# Fitting a minibinder to an archaeal leucine-rich repeat protein

The binder covers a surface of side-by-side strands and their flanking loops, where exposed tryptophans and a tyrosine lie among charged, mostly acidic side chains. This surface belongs to a leucine-rich repeat domain-containing protein from Candidatus Pacearchaeota archaeon CG10_big_fil_rev_8_21_14_0_10_31_24.

Target sequence: MDIRKTPAKSVESLHPISDETRAIILREIGKDYQYAYQLPKVLDLSCTNLVDVSALGGVKILWLNGCTKVTDVSALGYVETLDLRGCTKITDVSALGGVKYLDLDGCTGIIDVSTLGGVEWLSLEGCTGITDVSMLGDVKDLWLSGCTGITDFSMVPQASRD

The starting design is a helical minibinder of 89 residues: MRRELEALERRVEEAAEEMREAGHDAEPLEEVVEELKEYVEDEGGDSERLYRKLAELYRELLKYAAASPLWVVLRELEKLLEKVERRRR

Predicted structure:
Amino acid sequence: MDIRKTPAKSVESLHPISDETRAIILREIGKDYQYAYQLPKVLDLSCTNLVDVSALGGVKILWLNGCTKVTDVSALGYVETLDLRGCTKITDVSALGGVKYLDLDGCTGIIDVSTLGGVEWLSLEGCTGITDVSMLGDVKDLWLSGCTGITDFSMVPQASRD
Amino acid sequence: MRRELEALERRVEEAAEEMREAGHDAEPLEEVVEELKEYVEDEGGDSERLYRKLAELYRELLKYAAASPLWVVLRELEKLLEKVERRRR
């Protein structure tokens, strides 16, 4: 896998920034990266064909949004900021409870989020497979819009669900 | 929008501190909050103006996207821009 050719950081939901501008931003952020023994603290691998992320656990801020072939994220539990939006083949997030800022929007394959109660900022928007969020009452910023499988929000009064 | 404003205000304080410690001007972060406050307090004012202003500020802030608190602000701003986009139609 050639990390130097990683596409732009994910701004795909933003209309004012063109695809060309986004690509330029990624080239500036990533142009000095080397395929070496030490990865940068901030790494944008969004929208790539990446499959194996087991070597990325030392990254501080990691974009993997749109990496639709990623399935095993068990090595990423020490990443501080982890963007996994649209990683539709992920099913097991039990290793991610130590992540501080975690974005799982559109991860439709996730069912069990019971281990994520220690996450500070957690977005599960569009995670249609989850039904039980009762363990998430201590999450300071919790985003649940589009979680159509949830019927009981009484344990998460702090959640944004619209 | 009020809930989104409250979330954003908390995160802006963290991100602004980190930006200033790095020697960067945090004024664009403060402006995001002020524009949103004005819009919310004026009963959903001009959503077209709000969208254009927030998108401009988002682009300015993107230049500094190397810090976790700023990542959170940018992500919350992305969510807000989607909602405002729907209202401006």

Every structure and binding outcome here is a model's prediction, and none has been measured in an assay. Each candidate makes a few swaps in the working design, the best so far, and is compared with it.

## Helices 4 and 1 over the aromatic patch

What happens when E76D/E82D shortens two acids on helix 4? Predicted affinity is about unchanged, and the starting design stays. In a shifted pose, the binder's Asp76 keeps a hydrogen bond to the target's Trp121. It no longer packs on the target's Trp121 and Trp143, but it also escapes the like charge of nearby Asp141, so loss and gain may cancel. Neither acid at 82 makes steady contact.

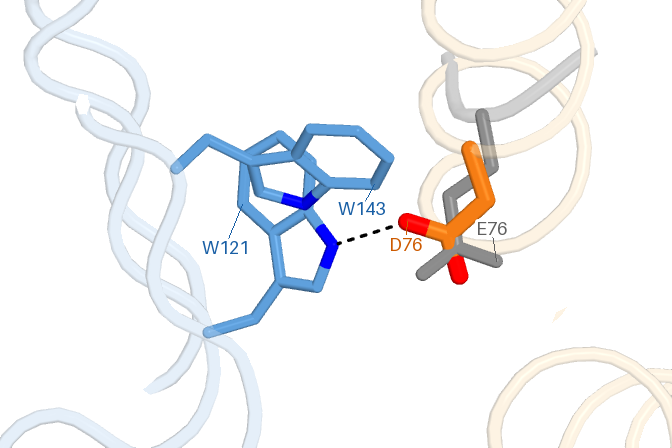
E76D beside the target's Trp121 and Trp143, with the old side chain gray, the new one orange and target residues blue. Throughout, dashed lines are the polar contacts of just the one model drawn; the text goes by what most predictions agree on, which may be fewer bonds.

How does helix 4 take the hydrophobic pair S68M/K79I? It comes out far behind in the prediction, with no reliable pose. The binder's Ser68 had hydrogen-bonded to the target's Glu80 and Thr81. Its Lys79 had formed salt bridges with the target's Asp105 and Glu125, hydrogen-bonded to Ser123 and lain against Trp121 and Trp143. Neither replacement can supply those polar bonds, a plausible cause of the drop.

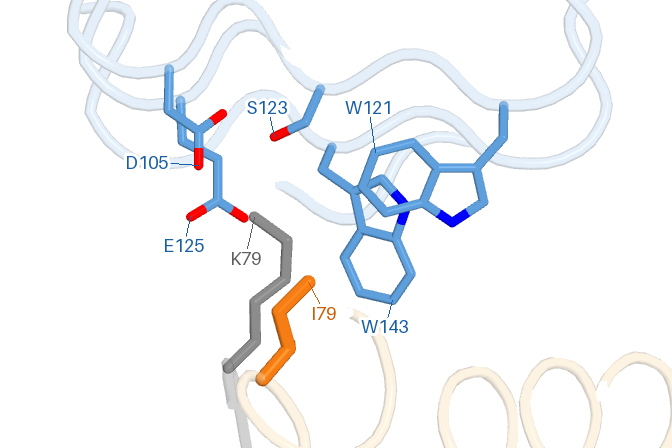
K79I with the target's Asp105, Trp121, Ser123, Glu125 and Trp143.

What about R11Y/E76Q, on helices 1 and 4? The pair is predicted to improve binding and becomes the working design. The pose shifts, and binder position 11 trades a salt bridge with the target's Asp141 for a hydrogen bond, while its new ring packs against that residue, Tyr101 and Trp121. The binder's Gln76 still reaches both Trp121 and Trp143, without bringing a negative charge near Asp141. Added packing and reduced repulsion could each contribute.

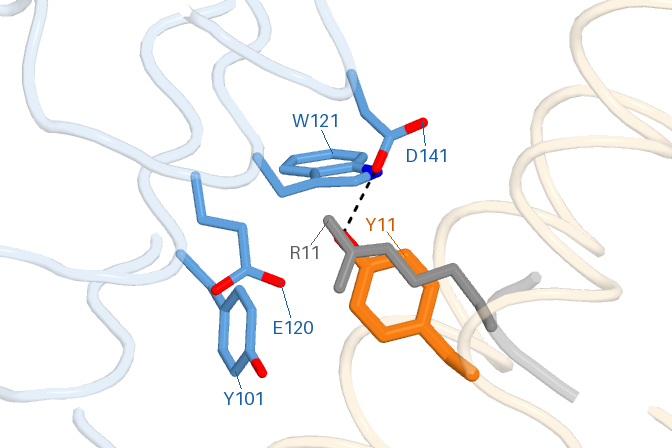
R11Y among the target's Tyr101, Glu120, Trp121 and Asp141.

Can helix 4 accommodate S68E/V72A/K79G? Predicted affinity decreases sharply, and the model cannot place the binder with confidence. Glycine removes the binder's whole Lys79 side chain and tends to weaken helices. Alanine trims its Val72, which rested on the target's Tyr101 and Trp121, and the new Glu68 could bring an acid near the target's Glu80. Any of these might be responsible.

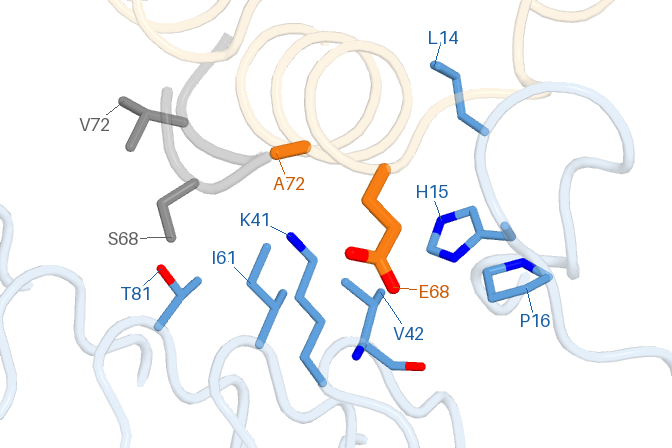
S68E and V72A laid onto the earlier pose, with target residues including Val42, Ile61 and Thr81.

What do two alanines, E4A/Q76A, do? They are predicted to impair binding severely. Both original binder side chains lay against the target's Trp143; Ala4 only grazes it, and Ala76 makes no lasting contact, giving up the hydrogen bond to the target's Trp121. Uncovering Trp143 seems to cost more than is saved by removing the binder's Glu4 from beside the target's Asp162.

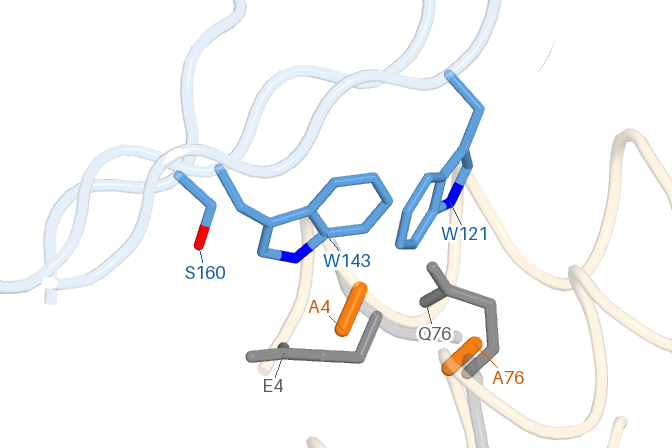
E4A and Q76A near the target's Trp121, Trp143 and Ser160.

## Helix 3, the loop and their neighbors

Where does A65P/L77A, in the loop and helix 4, leave the design? It comes out ahead in the prediction and is carried forward. The binder's Pro65 only brushes the target's Lys41, Val42 and Lys60, much as alanine brushed Val42 and Trp63, and position 77 has no steady contact either way. These contacts explain little. Proline may stiffen the loop, and in the shifted pose the binder's Glu4 gains a hydrogen bond to the target's Ser160.

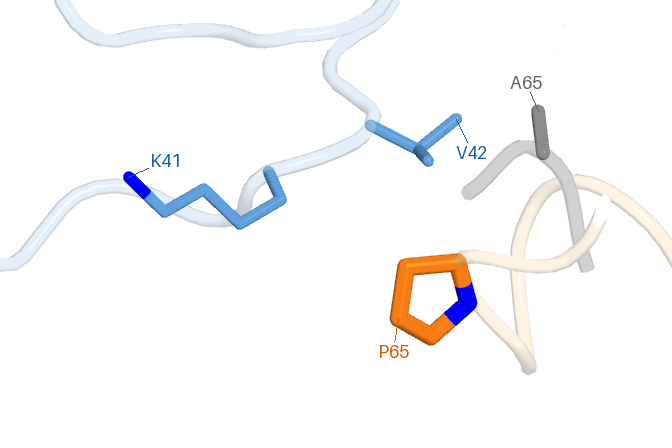
A65P near the target's Lys41 and Val42, with the old binder laid onto the new pose.

Does Y58W/E82T, on helices 3 and 4, make a difference? The prediction hardly moves, so neither swap is kept. The binder's Trp58 still packs on the target's Trp63, but loses the tyrosine's contact with Arg4 and hydrogen bond to Asp44. Binder position 82 stops grazing the target's Met1. Those lost contacts appear dispensable.

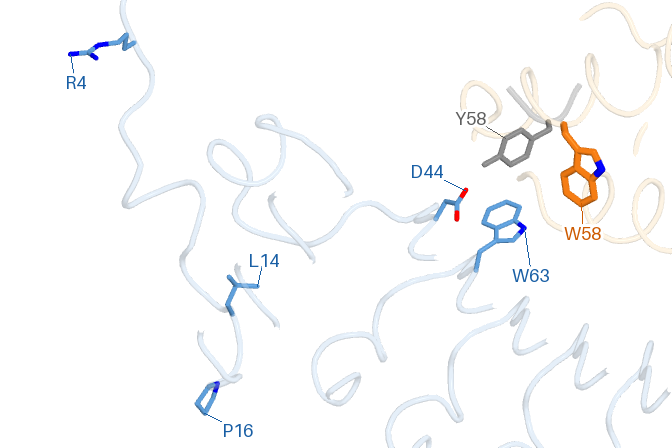
Y58W with the target's Arg4, Leu14, Pro16, Asp44 and Trp63.

How does L61F/V72I/Q76D fare across the same two helices? It falls behind in the prediction. The binder's Phe61 adds the target's Val42 and Ile61 to its contact with Trp63, and Ile72 keeps valine's partners. The binder's Asp76, however, holds only its hydrogen bond to the target's Trp121 and loses the packing on both tryptophans. Aspartate was tolerated in place of glutamate earlier, so the cost may lie in giving up glutamine or in accommodating the bulkier swaps.

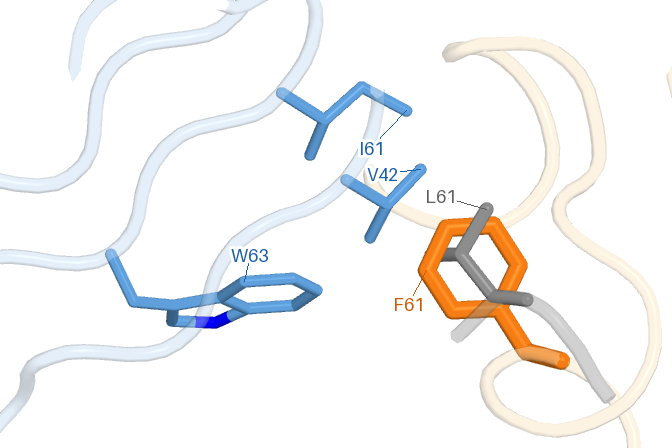
L61F beside the target's Val42, Ile61 and Trp63.

What follows from P65R/W71F/V72E, in the loop and helix 4? Predicted affinity decreases steeply, and the pose shifts. The binder's Trp71 had spanned the target's strands from Ile61 to Trp121; phenylalanine keeps the middle of that patch but loses Ile61, Asp103 and Trp121. The binder's Glu72 also leaves Trp121. New hydrogen bonds, from Glu72 to the target's Tyr101 and from the binder's Arg65 to the target's Val42 backbone, apparently cannot replace the packing.

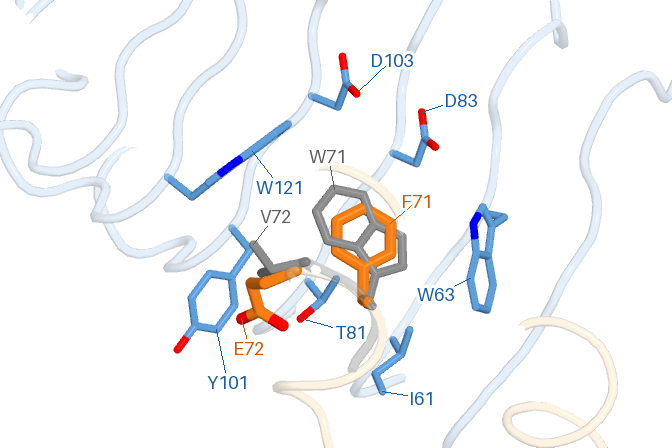
W71F and V72E with target residues including Trp63, Tyr101, Asp103 and Trp121.

Is the design sensitive to E14Q/L61E, on helices 1 and 3? Predicted binding stays level, and the pair is set aside. The binder's Gln14 removes a like-charge pairing with the target's Glu120 and just reaches Tyr101, while Glu61 gives up leucine's packing on the target's Trp63. The effects may offset each other, or both may be small.

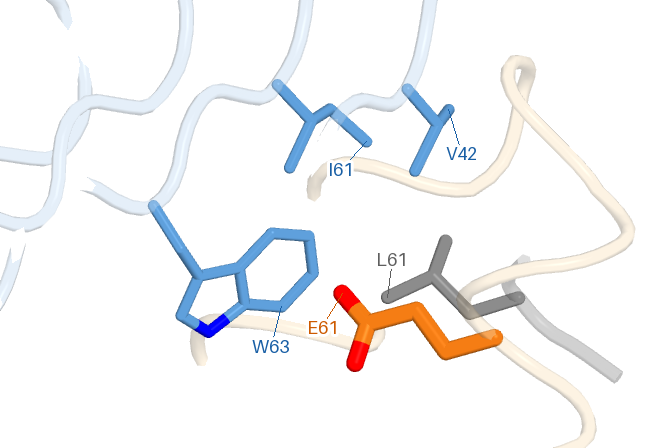
L61E near the target's Val42, Ile61 and Trp63.

What comes of adding charges to helices 3 and 4 with Y51K/S68D? The candidate ties with the working design in the prediction and is not kept. The binder's Lys51 abandons tyrosine's contacts with the target's Met1, Ile3 and Thr6. Its Asp68 exchanges serine's hydrogen bond to the target's Glu80 and packing on Tyr101 for a salt bridge with Lys60, which may balance its like charge with Glu80. Serine is evidently not the only option here.

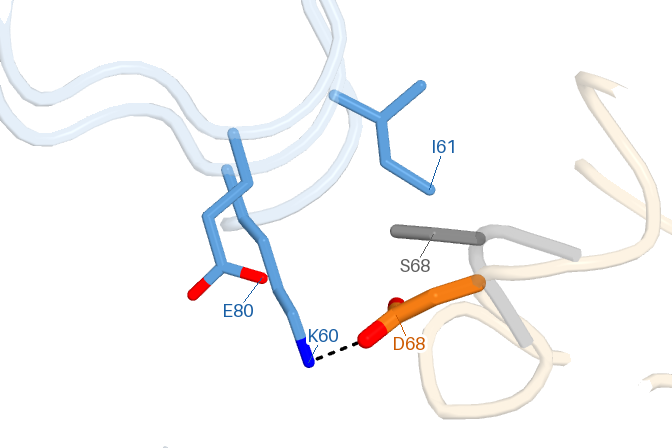
S68D with the target's Lys60, Ile61 and Glu80, the old binder laid onto the new pose.

And the conservative pair L54I/R75K, again on helices 3 and 4? Predicted affinity holds steady, leaving the working design as it is. Binder position 54 loses touch with the target's Ile3. The binder's Lys75 forms salt bridges with the target's Asp83 and Asp103, where arginine paired with Asp103 and Asp105, and still lies against Trp121. This acidic cluster seems to accept either long, positive side chain.

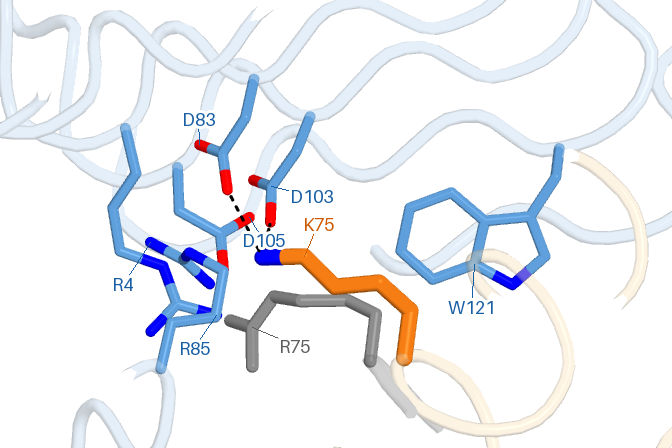
R75K among target residues including Asp83, Arg85, Asp103, Asp105 and Trp121.

How do helix 3 and the loop respond to R52I/A55V/P65D? There is no real change in the prediction, and the swaps are dropped. Binder positions 52 and 55 lose faint contacts near the target's N-terminus, while the binder's Asp65 forms a salt bridge with the target's Lys41. That bridge might make up for whatever proline offered.

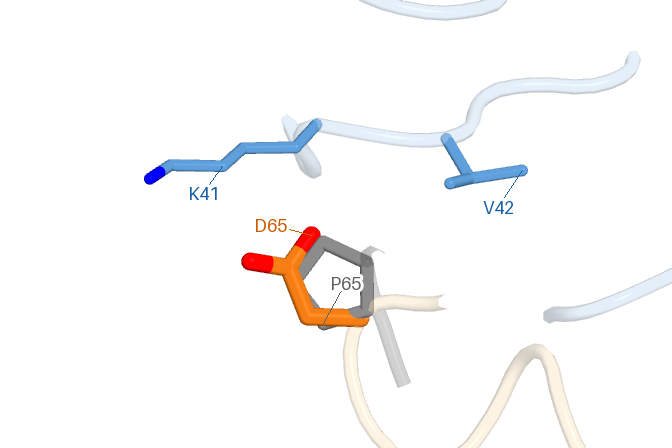
P65D next to the target's Lys41 and Val42.

## The outer positions and the central strands

What is the effect of K37R/V73A/E82A, on helices 2 and 4? Predicted affinity increases, and this becomes the working design. None of the three new side chains steadily touches the target, and only the old Glu82 even grazed it, at Met1. The pose shifts, with the binder's Gln76 adding a hydrogen bond to the target's Trp143 and its Glu4 packing on Ser160. Both contacts also appear in candidates that tied, so they do not explain the gain. Alanine's liking for helices may help.

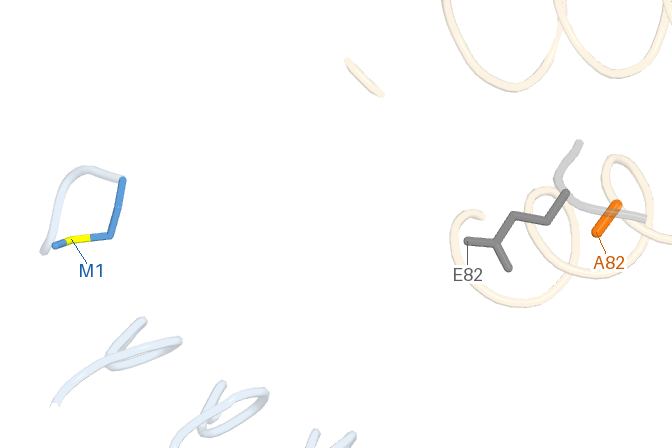
E82A and the target's Met1.

How does the acidic pair E4D/K79E compare, on helices 1 and 4? It is predicted to impair binding heavily, with a shift in pose. The binder's Asp4 retains contact with the target's Trp143 and a hydrogen bond to Ser160. Its Glu79 loses all of lysine's favorable contacts and sets a negative charge beside the target's Asp105 and Glu125. That reversal is the likelier cause.

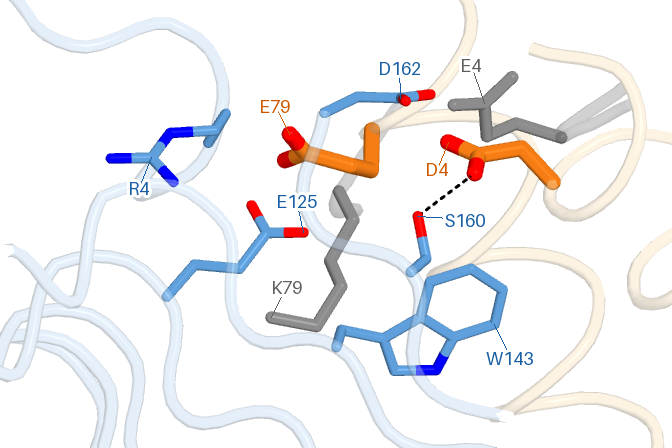
K79E and E4D with target residues including Glu125, Trp143 and Ser160, the old binder laid onto the new pose.

What do the larger side chains of E4R/S68Y bring to those helices? The candidate lands well behind in the prediction. The binder's Arg4 keeps packing on the target's Trp143 and Ser160, but now hydrogen-bonds to the backbone of Gln158 and Ala159. Its Tyr68 spreads onto the target's Lys60, Ile61 and Lys100, losing the hydrogen bonds to Glu80 and Thr81. Meanwhile the binder's Gln76 stops packing on Trp143, so the added bulk may disturb the fit despite making new contacts.

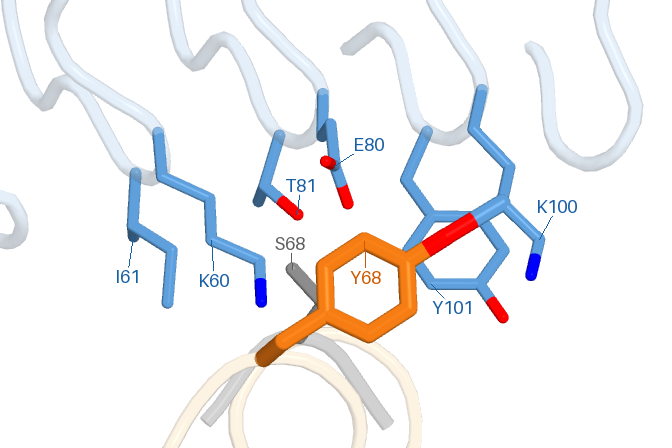
S68Y with the target's Lys60, Ile61, Glu80, Thr81, Lys100 and Tyr101.

What does W71Y/K79I/L80V do along helix 4? Predicted affinity decreases greatly, and the pose shifts. The binder's Tyr71 gains a hydrogen bond to the target's Asp83 but no longer reaches Tyr101, Asp103 or Trp121. Its Ile79 keeps only Trp121, with no salt bridges, and Val80 loses a light touch on the target's Trp143. Weakening positions 71 and 79 together probably accounts for the loss.

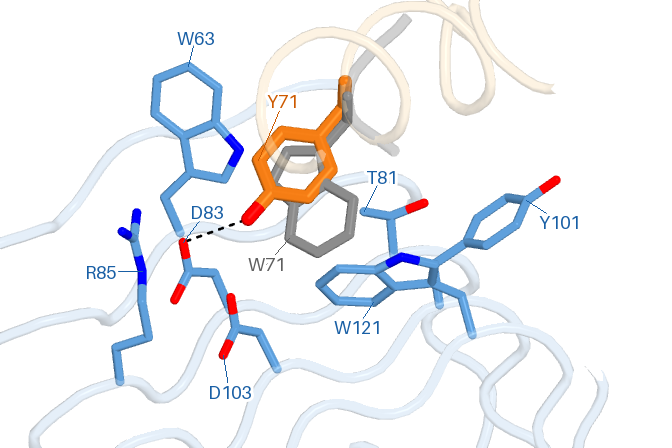
W71Y over target residues including Trp63, Asp83, Tyr101, Asp103 and Trp121.

## The whole interface

The best design carries R11Y/E76Q, A65P/L77A and K37R/V73A/E82A. It comes out far ahead of the start in the prediction, with a confidently modelled interface.

Final sequence: MRRELEALERYVEEAAEEMREAGHDAEPLEEVVEELREYVEDEGGDSERLYRKLAELYRELLKYPAASPLWVALRQAEKLLAKVERRRR

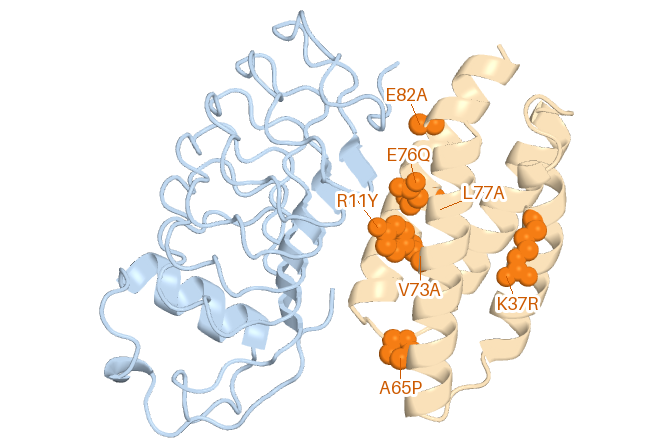
The final complex, with the target pale blue, the binder pale orange and side chains that differ from the start as orange spheres.

Since every candidate combines swaps, the lesson for each position is an inference. The predictions favor a binder whose helix 4 covers the target's aromatic residues while pairing with its acids. The binder's Trp71 spans the target's Trp63, Tyr101 and Trp121, with compact, hydrophobic Val72 alongside. A long positive side chain at binder position 75, arginine or lysine, meets the acids around the target's Asp103. The binder's Lys79 lays its carbon chain on the target's Trp121 and Trp143 and its charge between Asp105 and Glu125; every candidate replacing it falls far behind in the prediction.

Around that center, the predictions favor small, polar serine or aspartate at binder position 68 and neutral glutamine at 76. On helix 1, they favor Tyr11 against the target's Tyr101, Trp121 and Asp141, and Glu4 against its Trp143 and Ser160. The contacts of helix 3 appear more negotiable.

The modelled results argue against smaller rings at binder position 71, bulk at 68, a neutral or acidic residue at 79, and trimming 4 and 76 together. On this target, extra contacts at the margins are not predicted to make up for uncovering the tryptophans or leaving the acids beside them unpaired.